# Recognition of a phage DUF7455 protein by a nanobody

The target was a DUF7455 domain-containing protein, or possibly one domain of it, from an unclassified member of the Caudoviricetes, the tailed phages.

Target sequence: MEPVVAEPEVEATEERPLSNRLNHSDRCDACGAQAFVWATMPNAKEGLRYCSHHFNKYEAKLREYAIDIVDERYKINLKASASSPD

Starting nanobody (VHH) sequence: QVQLQESGGGLVQAGGSLRLSCAASGGDISDYTMAWFRQAPGKAREFAAGISPNGRSTDYEDSVKGRFTISRDNAKNTMYLQMNSLKPEDTAVYYCAAFVLPIRASRLREYNMNYWGKGTQVTVSS

Here is the predicted structure of the unmutated complex.
């Protein structure tokens, strides 16, 4: 049986469960657009949040530096042109 | 890895100007968010100015706004602080600091910084 019948979870993967901690109120710390990634930093009290653009651009450095990454970019594909503006 | 070295400090009369430099070695700082902090005698170290990687976002402590200008030259791996209209209250050790990730300058905090210079003394006599 699929683990969740009534909930539209992405069932495609071994990564269970998919994170759902961020919402439209979470803003990119570099630019203020909607954030889809949360990075826990070794020397920051609250961590940093990034939009897909800034996370994509700095992903290698963020994965090297952060002690944890919560990546919710899958949410962009759930709505056609969701955050659209770029 | 990255090492930061300040220069340009010294003694200057009130109303004068100084230009501080922060040269980086051991790594490229072009993608780092950079700042100047200062520590006056007997005081906590305080944010003075910050600048984003591309130089487009800057922020200043209120007491230096309009008198200090932060800039950077990524081709030279160097950040600058132009200090004009200096006052005795500006007397402090000035530290160059770097945060390895891009953020708006207004989000910089002392506890975020990954690299620090040794500091350069600025003394403004009345």
């Amino acid at each position: 049986m699929e683990p969740v019948v009534a909930e539209p979870e992405v069932e495609a993967t071994e990564e269970r469960p998919l994170s759902n901690r961020l919402n439209h109120s979470d803003r990119c710390d570099a630019c203020g657009a909607q954030a889809f990634v949360w990075a826990t930093m070794p020397n920051a009290k609250e961590g940093l949040r990034y939009c897909s653009h800034h996370f994509n651009k700095y992903e290698a450095k963020l994965r090297e530096y952060a002690i944890d990454i919560v990546d919710e970019r899958y949410k962009i594909n759930l709505k056609a042109s969701a955050s659209s503006p770029d | 890895q990255v090492q930061l070295q300040e220069s340009g400090g010294g003694l200057v009369q009130a109303g004068g100007s100084l230009r501080l430099s922060c040269a980086a070695s051991g790594g490229d700082i072009s993608d780092y968010t950079m700042a100047w902090f200062r520590q006056a005698p007997g005081k906590a170290r305080e944010f003075a100015a910050g600048i984003s990687p591309n130089g487009r976002s800057t922020d200043y402590e209120d007491s230096v706004k309009g008198r200090f200008t932060i800039s950077r030259d990524n081709a030279k791996n160097t950040m600058y602080l132009q200090m004009n209209s200096l006052k005795p209250e500006d007397t402090a050790v000035y530290y160059c600091a770097a945060f390895v990730l891009p953020i708006r300058a207004s989000r910089l905090r002392e506890y975020n910084m990954n690299y620090w210079g040794k500091g350069t003394q600025v003394t403004v006599s009345s």

The site on the target comprised a helix bearing K57, Y58, K61 and L62, the strand residues L48 and Y50, and loops around D29 and A44. Numbering is sequential along each chain and follows no antibody scheme.

The starting binder engaged mainly through CDR3. Its residues F99 to I103 lay across the target's helix and strand, R104 and R107 met the D29 loop, and Y111 rested on target A44. From CDR1, D31 touched target Y58. All structures and binding outcomes described here were computed, and none was measured.

## 1. V100->E

With the starting design as the baseline, V100->E greatly raised predicted affinity. The valine in CDR3 had rested against target Y65, whereas glutamate lay along target K61 and made a backbone hydrogen bond to it. Binder L101 exchanged target M41 for L48 and Y58, and binder N112 gained a hydrogen bond to the backbone of target N43. An acidic side chain probably suited this lysine-bearing helix. The variant became the baseline.

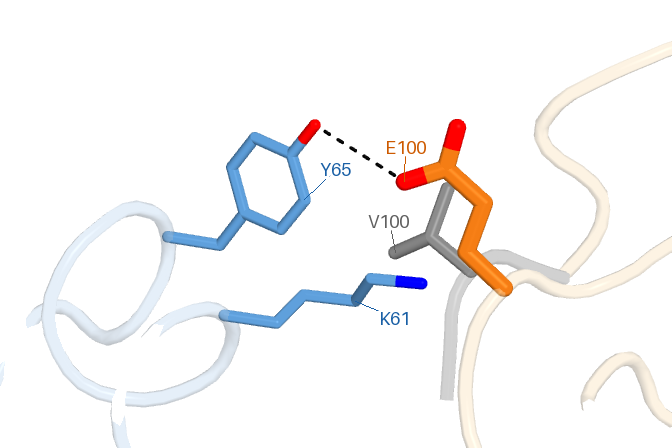
V100->E beside target K61 and Y65, with the old side chain in gray, the new one in orange and target residues in blue. Throughout, dashed lines are the polar contacts of just the one model drawn; only those that persist from model to model count as bonds in the text.

## 2. P102->W

Predicted binding went down sharply with P102->W. Proline had fitted among target A30, Y50 and Y58, with a backbone hydrogen bond to Y50. The variant could not be placed reliably on the target, suggesting that the indole ring was too large for this space. Proline was retained.

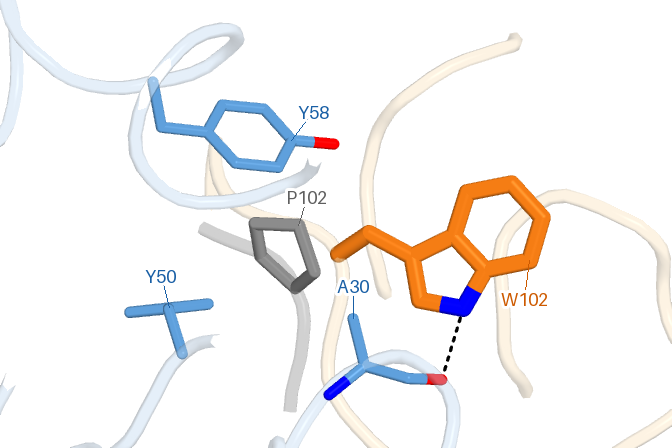
P102->W with target A30, Y50 and Y58.

## 3. R104->K + Y111->L

Under R104->K + Y111->L, the modelled interaction was disfavoured. Lysine preserved the main-chain hydrogen bond to target D29 but lacked the arginine's salt bridge and packing there. Leucine touched target A44 in place of the tyrosine's partners, N43 and K45. Binder N112 gained contact with target N43, while binder L101 lost target L48. Either replacement could have been responsible, and neither was kept.

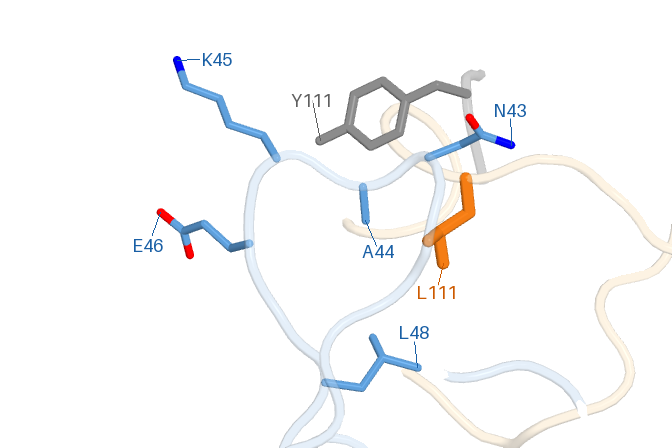
Y111->L with target N43, A44, K45, E46 and L48.

## 4. R104->L + Y111->R

Relative to the baseline, R104->L + Y111->R greatly lowered predicted affinity, and no dependable binding geometry emerged. Leucine could not reproduce the salt bridge from binder R104 to target D29, and arginine put a positive charge where the tyrosine had lain against target K45. Both were plausible penalties, but their effects could not be separated. The pair was discarded.

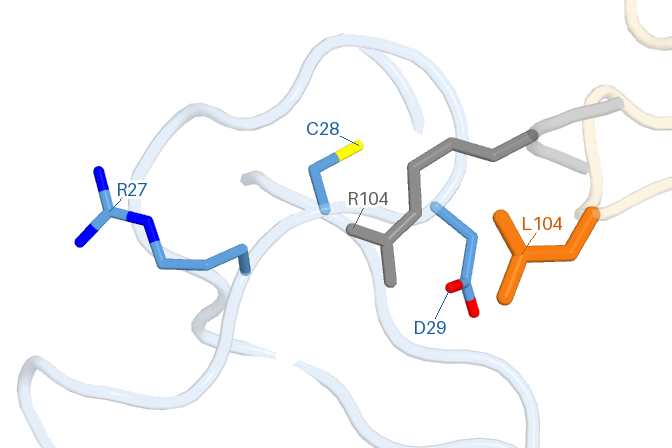
R104->L with target R27, C28 and D29.

## 5. L101->D

With L101->D, computed binding fell steeply. Leucine had occupied a patch formed by target L48, Y58, K61 and L62, and the aspartate variant had no well-defined bound position. The cost of stripping water from a carboxylate in these largely nonpolar surroundings probably outweighed any attraction to the lysine. Leucine stayed.

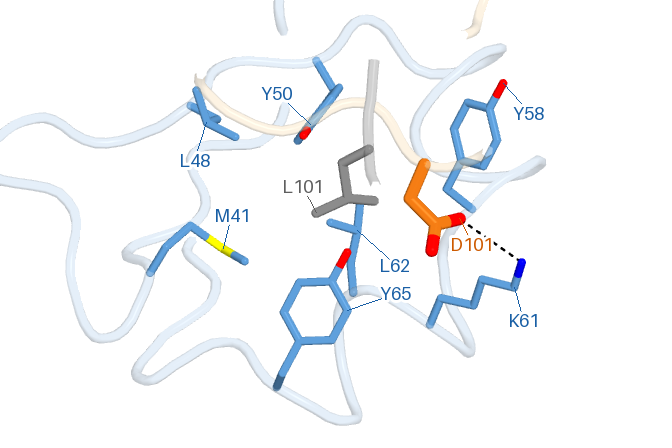
L101->D among target residues including L48, Y58, K61 and L62.

## 6. R107->L

Interaction was predicted to be less favourable under R107->L. Arginine had formed salt bridges with target D29 and E46 and a hydrogen bond to the G47 backbone, although it also lay near the like charge of target R49. Leucine only grazed the two acids, and binder E100, L101 and N112 lost contacts as well. A positive charge here appeared useful on balance, and the baseline stood.

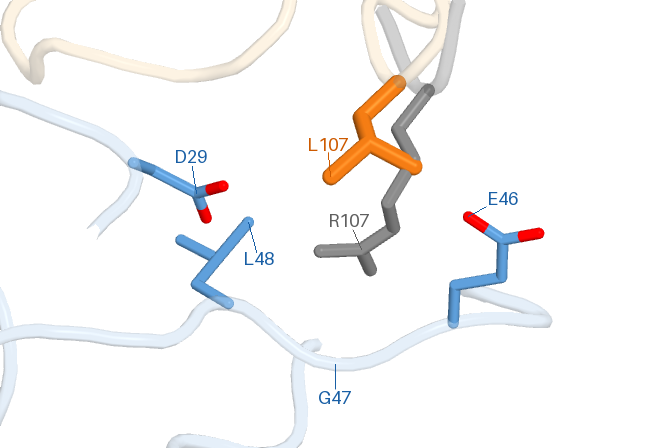
R107->L with target D29, E46, G47 and L48, the old binder superimposed on the new pose.

## 7. P102->S + R107->K

Against the baseline, P102->S + R107->K raised predicted affinity. Serine kept the backbone hydrogen bond to target Y50 and the contact with Y58, while giving up proline's packing on A30 and Y50. Lysine kept the salt bridge to target D29, lost the bonds to E46 and G47, and no longer approached R49. Elsewhere, the hydrogen bond from binder D31 to target Y58 became a backbone bond, and binder L101 and I103 left target L48.

Reduced charge repulsion or a less constrained loop might have explained the gain, but neither replacement was tested alone. Both entered the baseline.

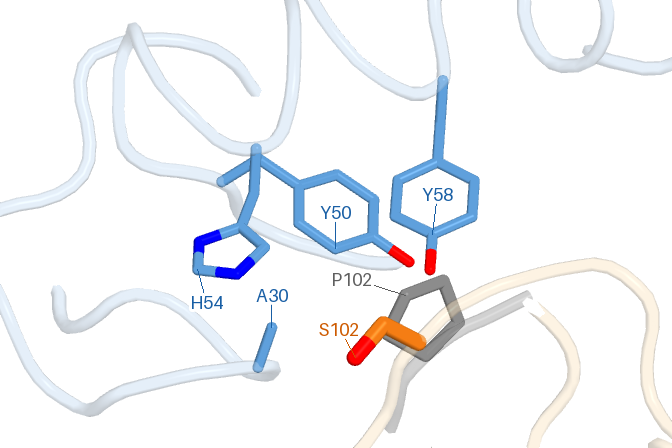
P102->S with target A30, Y50, H54 and Y58.

## 8. E100->I

Modelled binding dropped markedly with E100->I. In this baseline, glutamate lay against target Y65 and hydrogen-bonded to it. Isoleucine kept the packing and made a backbone hydrogen bond to target K61 instead. Binder L101 gained target M41, while binder D31 lost its packing on target Y58. A backbone bond to K61 thus seemed no substitute for a carboxylate near the helix. Glutamate was kept.

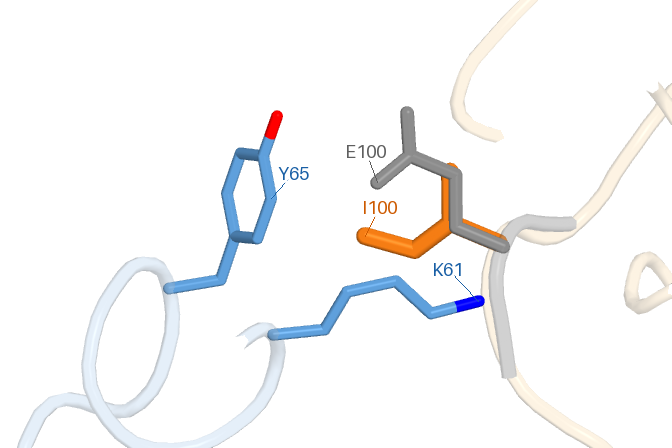
E100->I with target K61 and Y65.

## 9. Y111->T

Under Y111->T, the computed interaction was strongly disfavoured. Tyrosine had spanned target N43 and K45, whereas threonine reached only N43, hydrogen-bonding to its backbone. Binder S102, I103 and K107 gained packing, but binder D31 lost its hold on target Y58 and binder N112 lost a hydrogen bond to target N43. The broad ring may have helped to seat the whole nanobody. The variant was set aside.

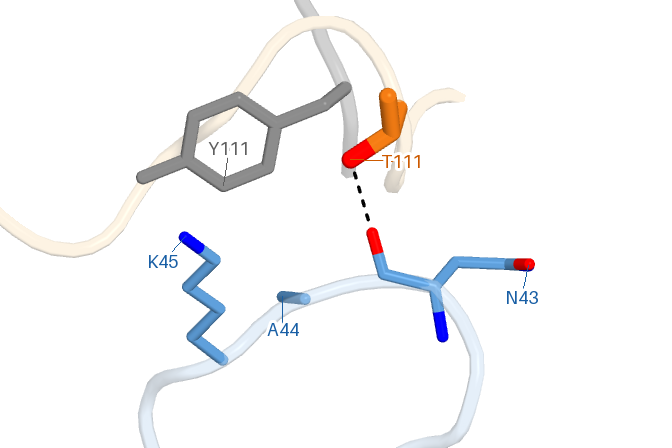
Y111->T with target N43, A44 and K45.

## 10. L101->R

Compared with the baseline, L101->R greatly lowered expected affinity. Leucine had nestled against target Y58, K61 and L62, and arginine gave no credible complex. Since aspartate had also fared badly, the likely problem was charge of either sign in a hydrophobic patch. The baseline was unchanged.

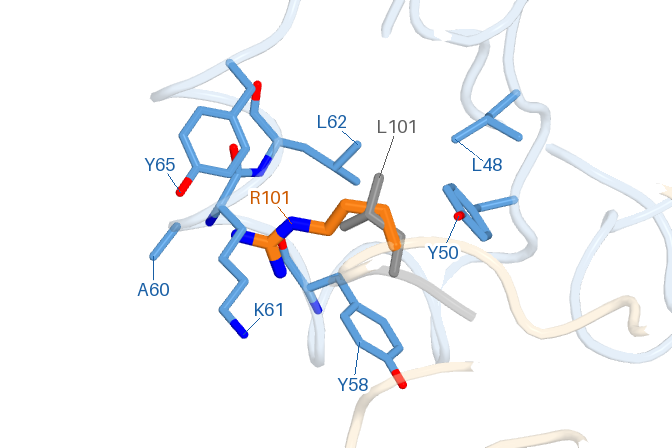
L101->R overlaid on the earlier design's pose, with target residues including Y58, K61 and L62.

## 11. D31->V

Predicted binding went far down with D31->V. This CDR1 aspartate had formed a salt bridge with target K57 and met target Y58 through packing and a backbone hydrogen bond. With valine, the binder's placement became uncertain. Loss of the charge pair was a reasonable explanation, and aspartate was retained.

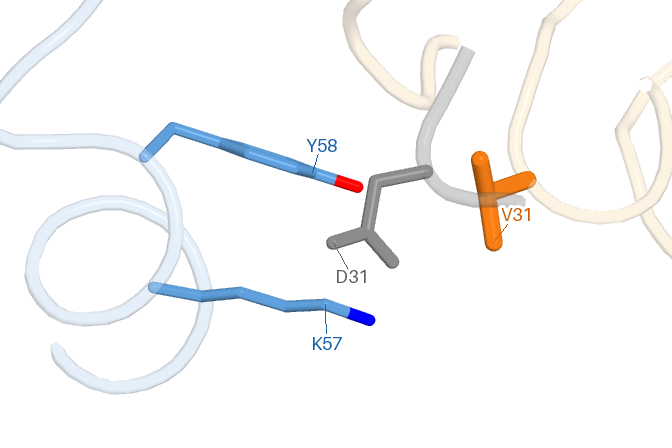
D31->V with target K57 and Y58.

## 12. N112->H

Under N112->H, the predicted interaction was favoured. The CDR3 asparagine had bonded only to target N43. Histidine kept a backbone hydrogen bond there, lay against target A44 and hydrogen-bonded to target E46. Binder Y111 left target K45 and also bonded to E46, while binder L101 and I103 picked up target M41 and L48, respectively. The imidazole ring, both flat and polar, probably matched this loop more fully than the amide had. This variant became the baseline.

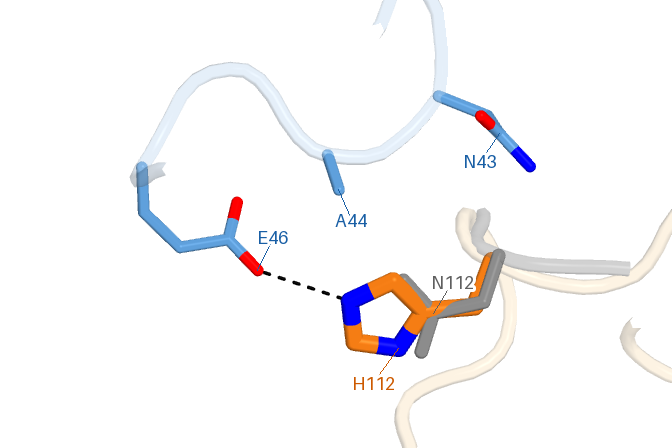
N112->H with target N43, A44 and E46.

## 13. Y32->L + N114->F

Set against the new baseline, Y32->L + N114->F greatly lowered computed affinity. Y32 in CDR1 had only brushed target K61, and N114 in CDR3 had scarcely reached target N43, yet the variant found no reliable bound arrangement. Such faint contacts did not explain the loss, which could not be assigned to either replacement. Neither was carried forward.

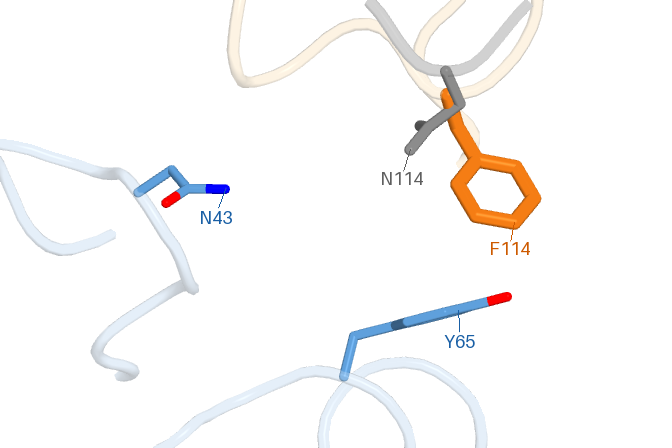
N114->F with target N43 and Y65.

## 14. L101->F

With L101->F, predicted binding stayed about where it was. Phenylalanine kept the leucine's contacts with target M41, Y58, K61 and L62 and extended to L48 and Y65. Among other shifts, binder N114 gained a hydrogen bond to target Y65, while binder I103 and D31 lost packing on target L48 and K57, respectively. The patch apparently accepted a larger hydrophobic group without net benefit, so leucine remained.

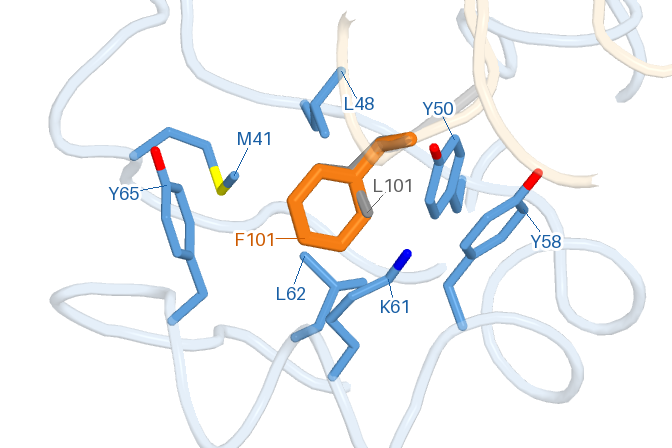
L101->F with target M41, L48, Y50, Y58, K61, L62 and Y65.

## 15. Y32->N

The modelled interaction was essentially unaffected under Y32->N. Both side chains made only glancing contact with target K61, although binder L101 lost its packing on that lysine. The aromatic ring at position 32 therefore seemed dispensable. This cast some suspicion on N114->F in variant 13, but leucine at 32 need not behave like asparagine. The baseline kept tyrosine.

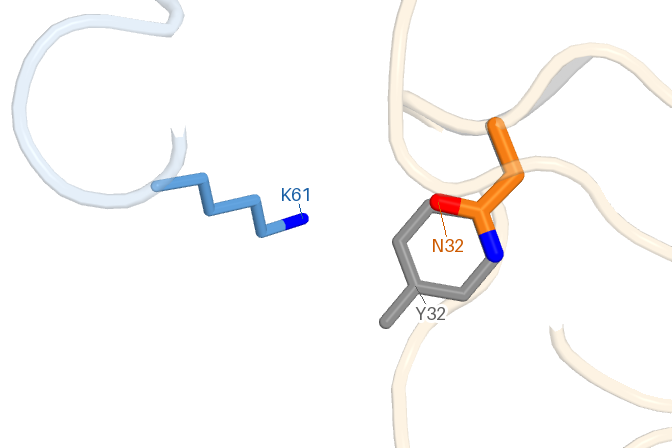
Y32->N with target K61.

## 16. E100->V

Measured against the baseline prediction, E100->V lowered expected affinity. Glutamate now lay along target K61 with both a salt bridge and a backbone hydrogen bond. The original valine, once restored, touched only target Y65, and binder D31 lost packing on target K57. Together with variants 1 and 8, this suggested a preference for an acid over a branched hydrocarbon here. Glutamate stayed.

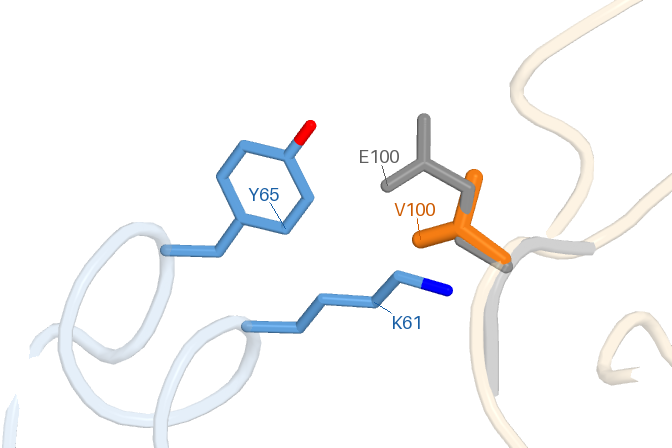
E100->V with target K61 and Y65.

## 17. S102->T

Computed binding fell sharply with S102->T. Serine had sat against target Y58 with a backbone hydrogen bond to target Y50, whereas threonine yielded no trustworthy complex. Its extra methyl group may have crowded the site or shifted the backbone. Because proline had been accommodated, branching was a likelier cause than size alone. Serine was retained.

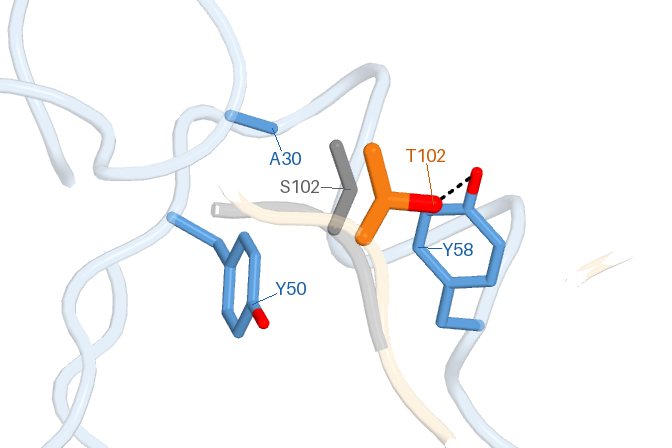
S102->T with target A30, Y50 and Y58.

## 18. S102->P + S106->R

Under S102->P + S106->R, the predicted interaction was disfavoured. Proline kept the backbone hydrogen bond to target Y50 and packed more widely than serine, against target A30, Y50, H54 and Y58. Neither residue at binder position 106 made a lasting contact. Binder Y111 gained target A44, but binder D31 and I103 lost packing on target K57 and L48, respectively. The result was consistent with serine having helped in variant 7, although an indirect effect of the arginine could not be excluded. The pair was not adopted.

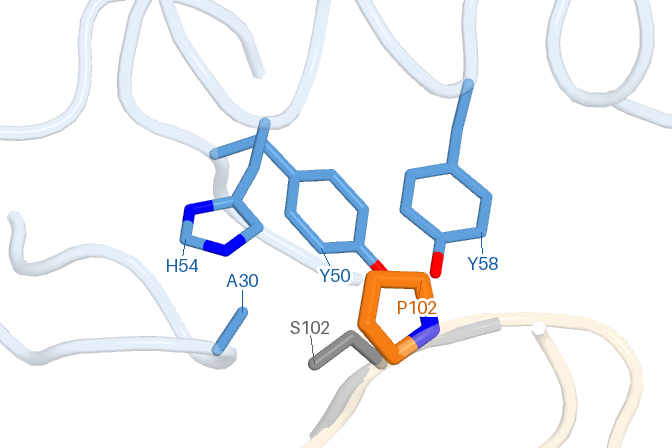
S102->P with target A30, Y50, H54 and Y58.

## The resulting design

The best design overall was variant 12, carrying V100->E + P102->S + R107->K + N112->H. It was predicted to bind far better than the starting nanobody, and its interface was modelled with confidence.

Final sequence: QVQLQESGGGLVQAGGSLRLSCAASGGDISDYTMAWFRQAPGKAREFAAGISPNGRSTDYEDSVKGRFTISRDNAKNTMYLQMNSLKPEDTAVYYCAAFELSIRASKLREYHMNYWGKGTQVTVSS

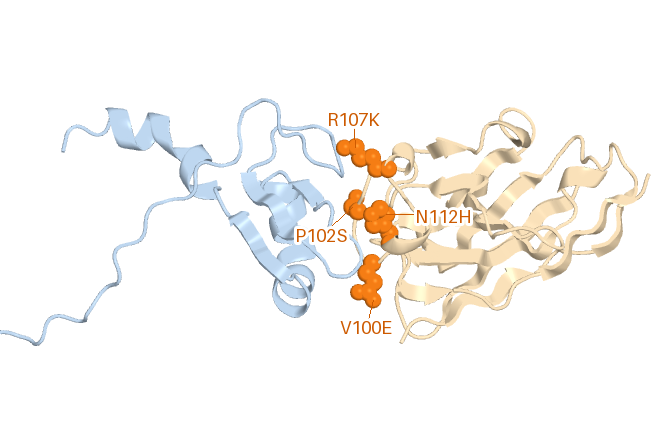
The whole final complex, with the target in pale blue, the binder in pale orange and side chains that differ from the start as orange spheres.

## What the target asked of a binder

The predictions favoured a hydrophobic centre flanked by complementary charges. At the centre, leucine or phenylalanine at binder position 101 covered target M41, Y58, K61 and L62. Binder F99 and I103, which were never varied, lay against target L48. Position 102 supplied a backbone hydrogen bond to target Y50, with serine in the best design and proline also accommodated.

On one flank, the favoured residues were acids, binder D31 and E100, facing target K57 and K61. On the other they were bases, binder R104 and K107, at target D29, although R104 was only ever replaced as part of a pair and bonded through its backbone in the final model. The target loop from N43 to E46 was best served by rings capable of hydrogen bonding, binder Y111 and H112.

The predictions argued against charge at binder position 101, tryptophan or threonine at 102, aliphatic residues in place of the charges at 31, 100 and 107, and threonine at 111. Additional contacts alone did not ensure better predicted binding.